Side-chain swaps in a minibinder against nicotinamidase

The target was a nicotinamidase from Thermodesulfobacteriota.

Target sequence: MKALLIIDMLNDFVKPDGALYCGKRAEEIIPEIVKLKKEFKEKGYPVIYLCDAHEPGDEEFSAFAPHCIRGSKGAQVVEELSPDSTDLVIYKTRFSGFYRTNLEAILRSLGIKELYLTGVCTSICVMDTAADAFYRGFKIKVPVKAVADFDEEFHNFALKRLEKIYKAELI

Starting binder sequence: NRFLERYVNDPEYRKFIQKGLREFFKERGVTFSFDDESTERNRKAARFALAVLIKLESGDLKKAREVIEQVLELR

Predicted structure:
């Protein structure tokens, strides 16, 4: 059983006026994620959104500009990928979608064994979520046209690490 | 989340929940199995039925109702 994870496709990361805009490549992956979402939903596989959502005084802001403030437009999923009622949305406060969230319990309850990781940033939230998924025995696939980073070298290194260390299948 | 952890780790609780969901939807014209992954219809019904409880547990009553309607469209 497989699930599609859509990681941090939020206005603050993906849109040019976002607080931590990840560059044009973040926008360019949207069509591929839309296609994957349609395919998964048509086949009855879960679609799960992992969404940064911070309180205004979050300790993370000592290292990063304030972004994805809970309830703000910046914390909303980009319109092109808007979740519907049959999608699951998990809010997170750090890079990994597993860190202090219900993600593992949700995946286990649904009998999910394999994760398709999409979204931003390849070297940050995608990478850290993949690491935690690997530790928990999930199999990982990464559609390379559906992940993006703000830095090409970070992106390419992350893809190598995903494949070589976390045994992800790059597709 | 205590509901999800119990569901995952307690087979008797899981059977109880699954029976309740199957009976609720069967009374409304939808029959499915939690163990059958062979068809997209059954996969949708089983996953969405559990998603109803996940959304209820998070307090999202409007979205839970919407998911119920999606399962009922599989009649």
């Amino acid at each position: 059983m497989k699930a599609l994870l859509i990681i941090d496709m939020l206005n603050d990361f993906v849109k040019p006026d976002g607080a931590l805009y990840c560059g044009k490549r973040a926008e360019e992956i949207i069509p591929e994620i839309v296609k994957l979402k349609k395919e998964f939903k048509e086949k009855g596989y879960p679609v799960i959104y992992l969404c940064d959502a911070h309180e205004p005084g979050d300790e993370e802001f000592s290292a990063f500009a304030p972004h994805c403030i809970r309830g703000s437009k910046g914390a909303q999923v980009v319109e092109e990928l808007s979740p519907d009622s049959t999608d699951l949305v998990i809010y997170k406060t750090r890079f990994s979608g597993f860190y202090r969230t219900n993600l593992e319990a949700i995946l286990r309850s649904l009998g999910i064994k394999e994760l398709y990781l999409t979204g931003v940033c390849t070297s940050i939230c995608v990478m850290d979520t993949a690491a935690d998924a690997f530790y928990r025995g999930f199999k990982i696939k990464v559609p390379v046209k559906a992940v993006a980073d703000f830095d090409e070298e970070f992106h390419n290194f992350a893809l190598k690490r995903l494949e070589k260390i976390y045994k992800a299948e790059l597709i | 989340n205590r509901f999800l952890e119990r569901y995952v780790n307690d087979p008797e609780y899981r059977k109880f929940i699954q029976k309740g969901l199957r009976e609720f939807f069967k009374e409304r014209g939808v029959t499915f199995s939690f163990d059958d992954e062979s068809t997209e219809r059954n996969r949708k019904a089983a996953r969405f039925a559990l998603a109803v409880l996940i959304k209820l547990e998070s307090g999202d009553l409007k979205k839970a109702r919407e998911v119920i309607e999606q399962v009922l469209e599989l009649r």

Every structure and binding outcome here came from prediction rather than measurement.

1. The first trial combined R47M in binder helix 3 with E66W in helix 4, and it scored far below the starting design. R47 had lain against target M1, P46 and L110 and hydrogen-bonded to the L110 backbone, while E66 had touched target S85. The variant could not be placed reliably on the target. Methionine's side chain cannot donate that hydrogen bond, but with both swaps made together, neither could be blamed alone. The start remained the running best.

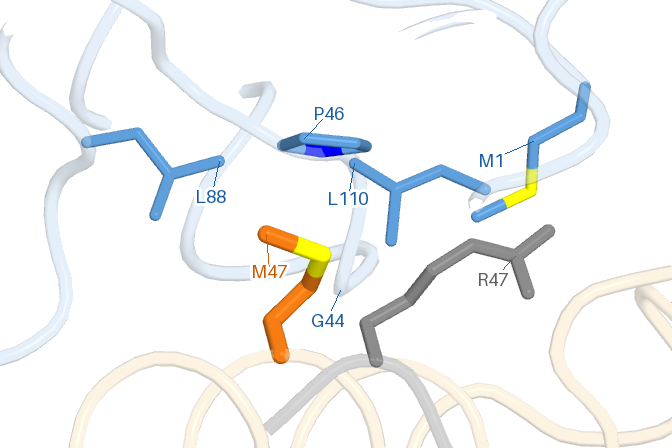
Binder swap R47M, with the old side chain in gray, the new one in orange, and target M1, G44, P46, L88 and L110 in blue. Here and below, any dashes link polar atoms that lie close in one sampled model; a bond that most other predictions lack is treated as absent in the text.

2. The swap E66S was predicted to impair binding and was dropped. The glutamate had rested against S85 in a target loop, and with serine the binding arrangement became uncertain. Serine is also polar, so the loss may have reflected its shorter reach or its lack of charge.

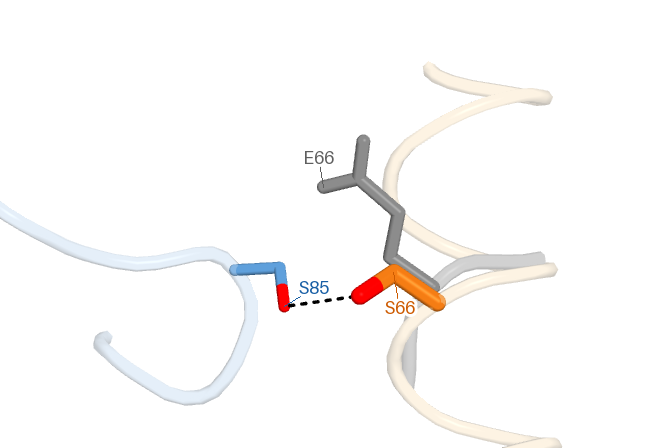
Binder swap E66S beside target S85.

3. With L50I in helix 3, the modelled interface improved, and the variant became the running best. Isoleucine met target S109 and L110 just as leucine had, but binder I54, a helical turn away, gained contacts with target L88 and I106. Moving the side chain's branch closer to the backbone may have let the helix settle against these hydrophobic residues.

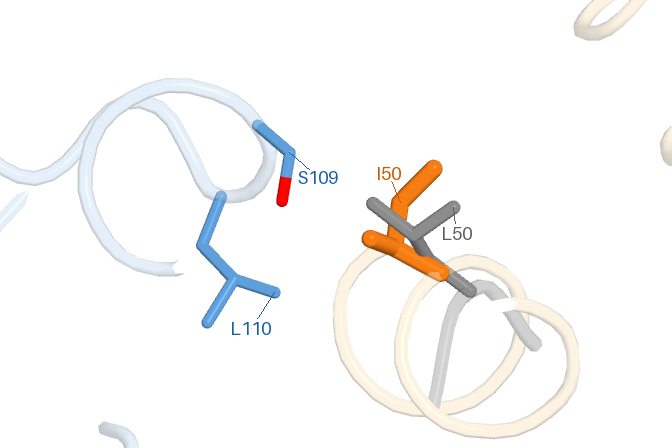
Binder swap L50I with target S109 and L110.

4. The next trial put E37P in the loop before helix 3, and predicted affinity decreased sharply. In the running best, E37 lay against target M1 and hydrogen-bonded to its backbone; the proline variant had no dependable placement and was discarded. Proline removes hydrogen-bonding ability, but it also restricts the backbone, which may have distorted the approach to helix 3.

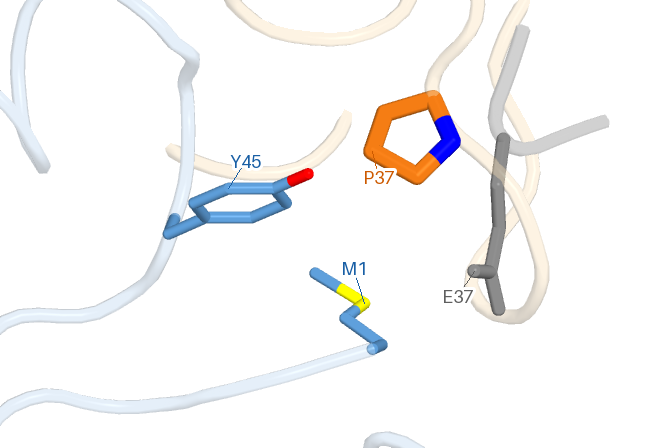
Binder swap E37P near target M1 and Y45.

5. F48W, in helix 3, scored far above the running best and was carried forward with L50I. Both aromatic side chains sat against T86 in a target loop, so no new partner explained the gain. The broader indole ring plausibly covered that threonine more fully.

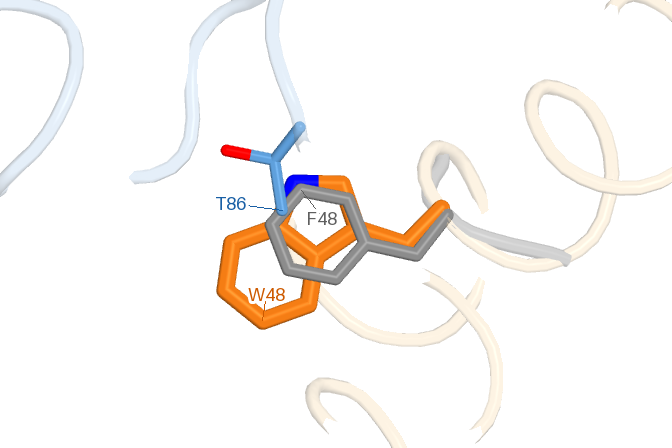
Binder swap F48W next to target T86.

6. With R43M in helix 3, the modelled interface deteriorated severely, and the swap was rejected. The arginine had touched target M1, G44 and Y45 while hydrogen-bonding to the backbone of target K43. With methionine, no trustworthy complex emerged. Methionine is long and flexible too, which suggested that arginine's charged, hydrogen-bonding tip mattered.

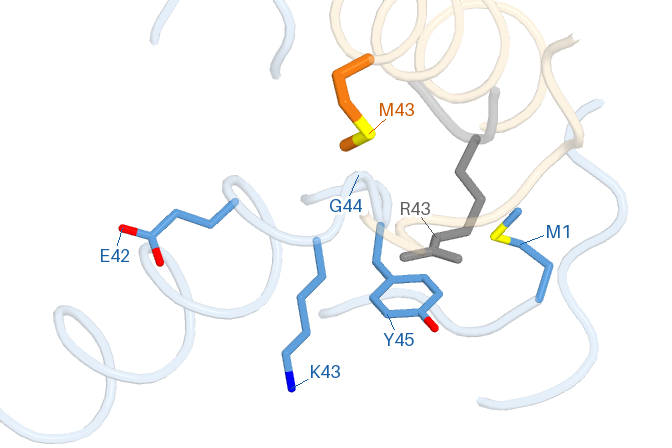
Binder swap R43M, laid onto the earlier design's pose, with target M1, E42, K43, G44 and Y45.

7. Y7F, in helix 1, left predicted affinity about the same, so the running best kept tyrosine. Either ring leaned on S109 in a target helix. Since the swap removes only a hydroxyl, that group appeared to contribute little.

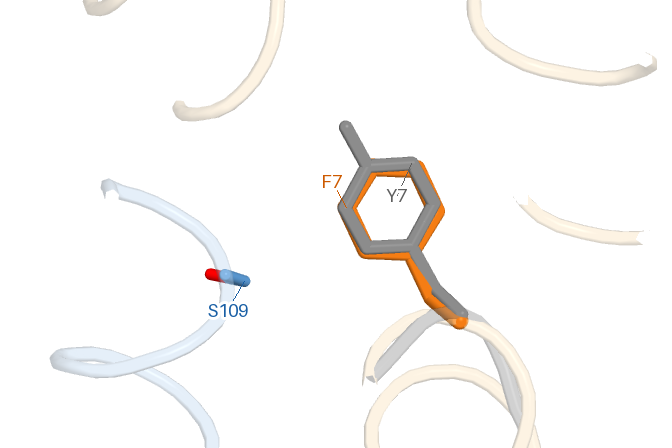
Binder swap Y7F beside target S109.

8. W48S, in helix 3, was predicted to impair binding greatly, and tryptophan stayed. Where the indole had met target T86, serine made no consistent contact with the target. Together with trial 5, this suggested that position 48 needed a large side chain to reach and cover the target loop.

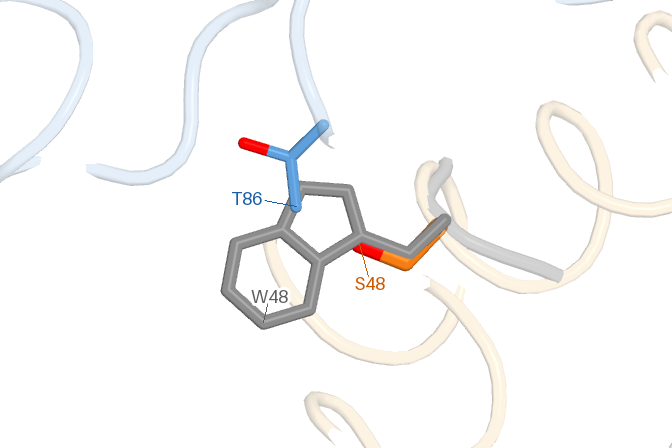
Binder swap W48S with target T86.

9. The helix 3 swap R43H scored far below the running best and was set aside. Arginine's contacts with target M1, G44 and Y45, and its bond to the target K43 backbone, gave way to an uncertain placement. Histidine can donate a hydrogen bond, but it is shorter and mostly uncharged, so polarity alone seemed insufficient.

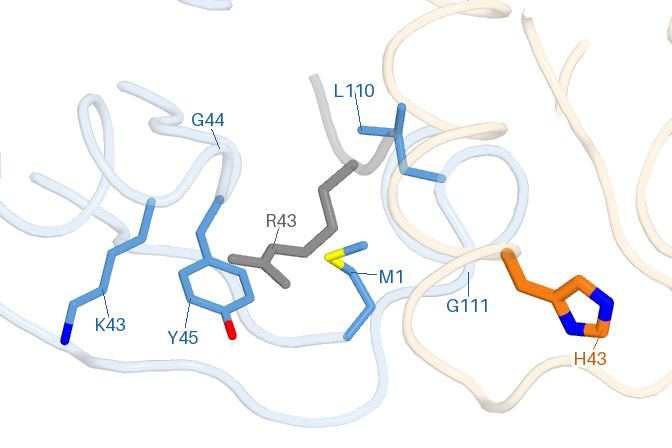
Binder swap R43H, overlaid on the earlier design's pose, with target M1, K43, G44, Y45, L110 and G111.

10. After L4A in helix 1, predicted affinity decreased steeply, and leucine was retained. L4 had nestled against A105, I106 and S109 on a target helix, whereas the alanine variant could not be positioned with confidence. A methyl group was probably too small to cover this largely nonpolar patch.

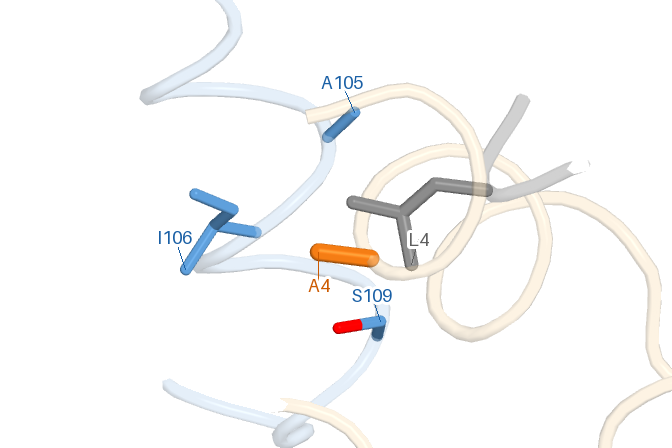
Binder swap L4A, laid onto the earlier design's pose, with target A105, I106 and S109.

11. This trial made I50R in helix 3, and the modelled interface deteriorated greatly, so I50 stayed. Isoleucine had fitted against target S109 and L110; arginine left no reliable bound arrangement. A site that accepted leucine and isoleucine probably had neither room for a long charged side chain nor a partner for its charge.

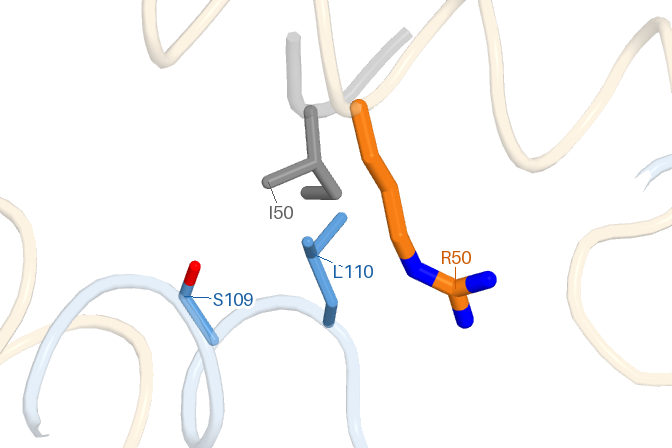
Binder swap I50R near target S109 and L110.

12. E40A and A51I, both in helix 3, were together predicted to improve binding, and both entered the running best. A40 still touched target K43, as the glutamate had. A51 had only grazed L88 on a target strand, whereas I51 packed against it, and binder V67 gained a contact with target T86. Fuller hydrophobic packing at position 51 was a plausible reason, although neither swap was tested alone.

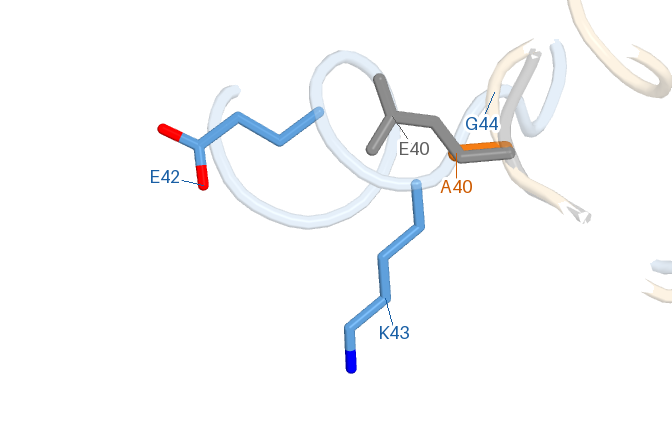
Binder swap E40A with target E42, K43 and G44.

13. The loop swap E37D scored about level with the running best and was not adopted. The shorter aspartate lost the hydrogen bond to the backbone of target M1 and only brushed that residue. The bond therefore seemed dispensable, making backbone restriction the likelier explanation for the proline result in trial 4.

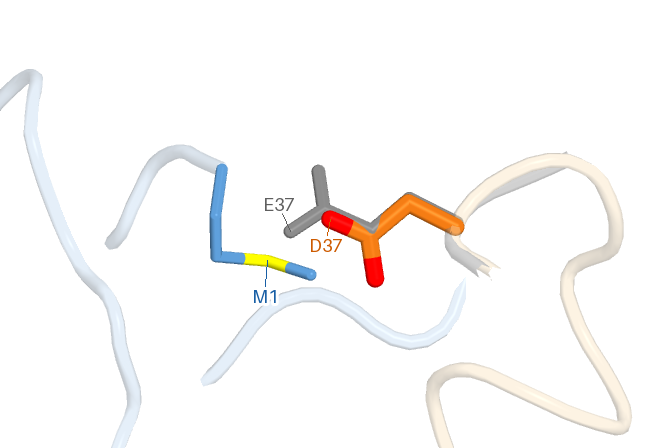
Binder swap E37D beside target M1.

14. With R43F in helix 3, predicted affinity decreased by a wide margin, and the running best was unchanged. Arginine had lain across target M1, G44 and Y45, but the phenylalanine variant had no credible placement. Its ring offers packing surface without a donor for the target K43 backbone, and bulk apparently could not compensate.

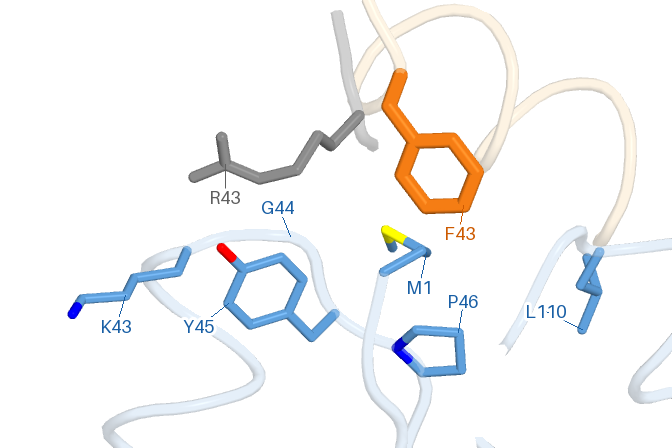
Binder swap R43F among target M1, K43, G44, Y45, P46 and L110.

15. Pairing N1T at the binder's amino terminus with the loop swap E37Y left predicted affinity essentially unchanged, and neither was kept. T1 rested on target N102, which asparagine had only skimmed. Y37 stayed against target M1 without glutamate's hydrogen bond. Both positions looked tolerant, though a gain at one could have masked a loss at the other.

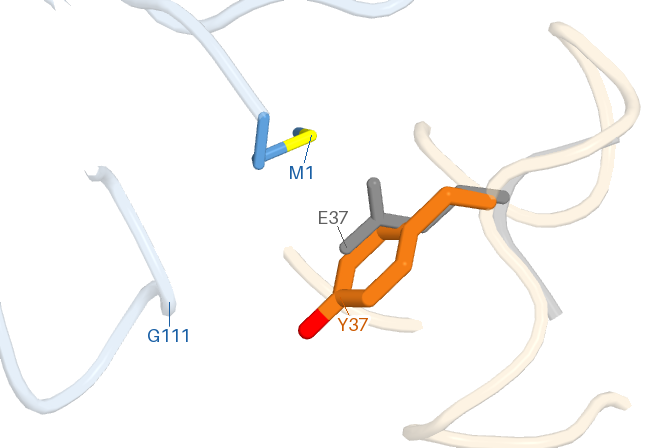
Binder swap E37Y with target M1 and G111.

16. R43W, in helix 3, was predicted to impair binding severely and was dropped. No dependable arrangement replaced arginine's fit against target M1, G44 and Y45 or its bond to the target K43 backbone. Tryptophan has a donor, but on a rigid, bulky, neutral ring. Like the other swaps here, it pointed to a need for reach, charge and hydrogen bonding in combination.

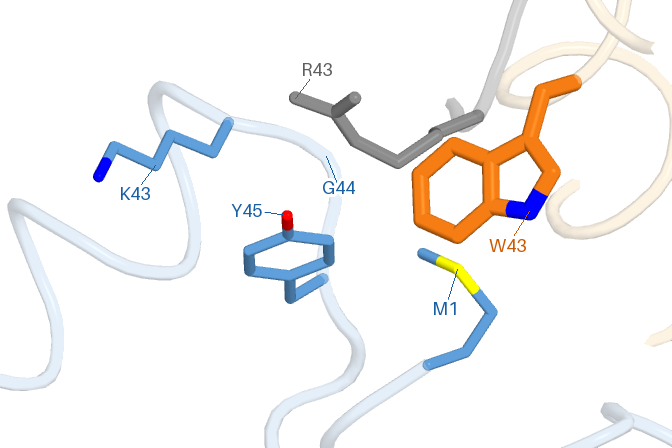
Binder swap R43W, overlaid on the earlier design's pose, with target M1, K43, G44 and Y45.

17. R47N, in helix 3, scored about the same as the running best, which kept arginine. Asparagine preserved the contacts with target M1, P46 and L110 and hydrogen-bonded to the backbone of target G44 instead of L110. Binder K44 also gained a contact with target E42. Positive charge thus seemed unnecessary at position 47, perhaps because another backbone bond could substitute.

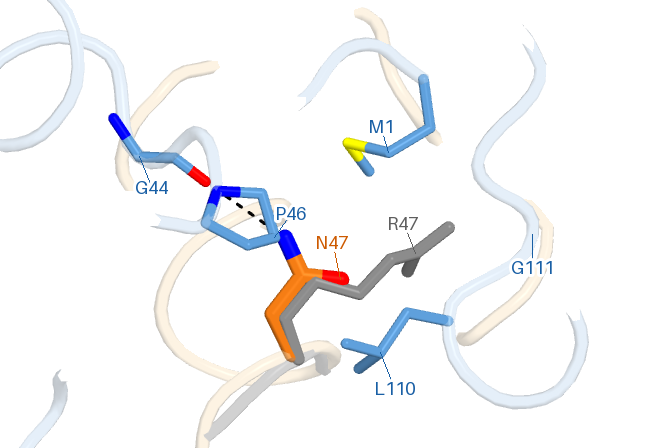
Binder swap R47N with target M1, G44, P46, L110 and G111.

The best design overall came from trial 12. It carried E40A, F48W, L50I and A51I, scored far above the start, and had a confidently predicted interface.

Final binder sequence: NRFLERYVNDPEYRKFIQKGLREFFKERGVTFSFDDESTARNRKAARWAIIVLIKLESGDLKKAREVIEQVLELR

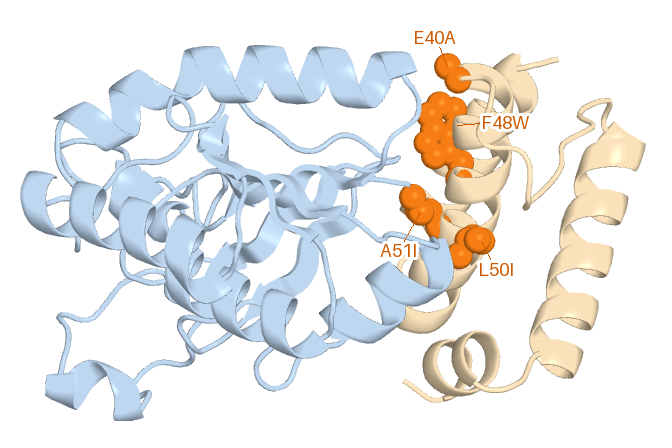
The whole final complex, with the target in pale blue, the binder in pale orange, and the side chains that differ from the start as orange spheres.

Against this target, the predictions favored an interface carried mainly by binder helix 3, with a large aromatic side chain at position 48, preferably tryptophan, over target T86. At position 50 they favored a branched hydrophobic residue, isoleucine ahead of leucine, against target S109 and L110. Binder I51 and I54 extended this nonpolar face toward target L88, although I51 was favored only as part of a pair with A40. Helix 1 appeared to need leucine-sized hydrophobic bulk at position 4 and accepted tyrosine or phenylalanine at position 7.

Among the polar positions, the predictions strongly favored arginine at binder position 43, reaching the backbone of target K43. Position 47 accepted arginine or asparagine, both donors to the target backbone, and glutamate was preferred to serine at position 66. Position 37 was more permissive. The choices to avoid, by these predictions, were proline at 37, methionine or an aromatic ring at 43, very small side chains at 4 and 48, and a long charged residue at 50.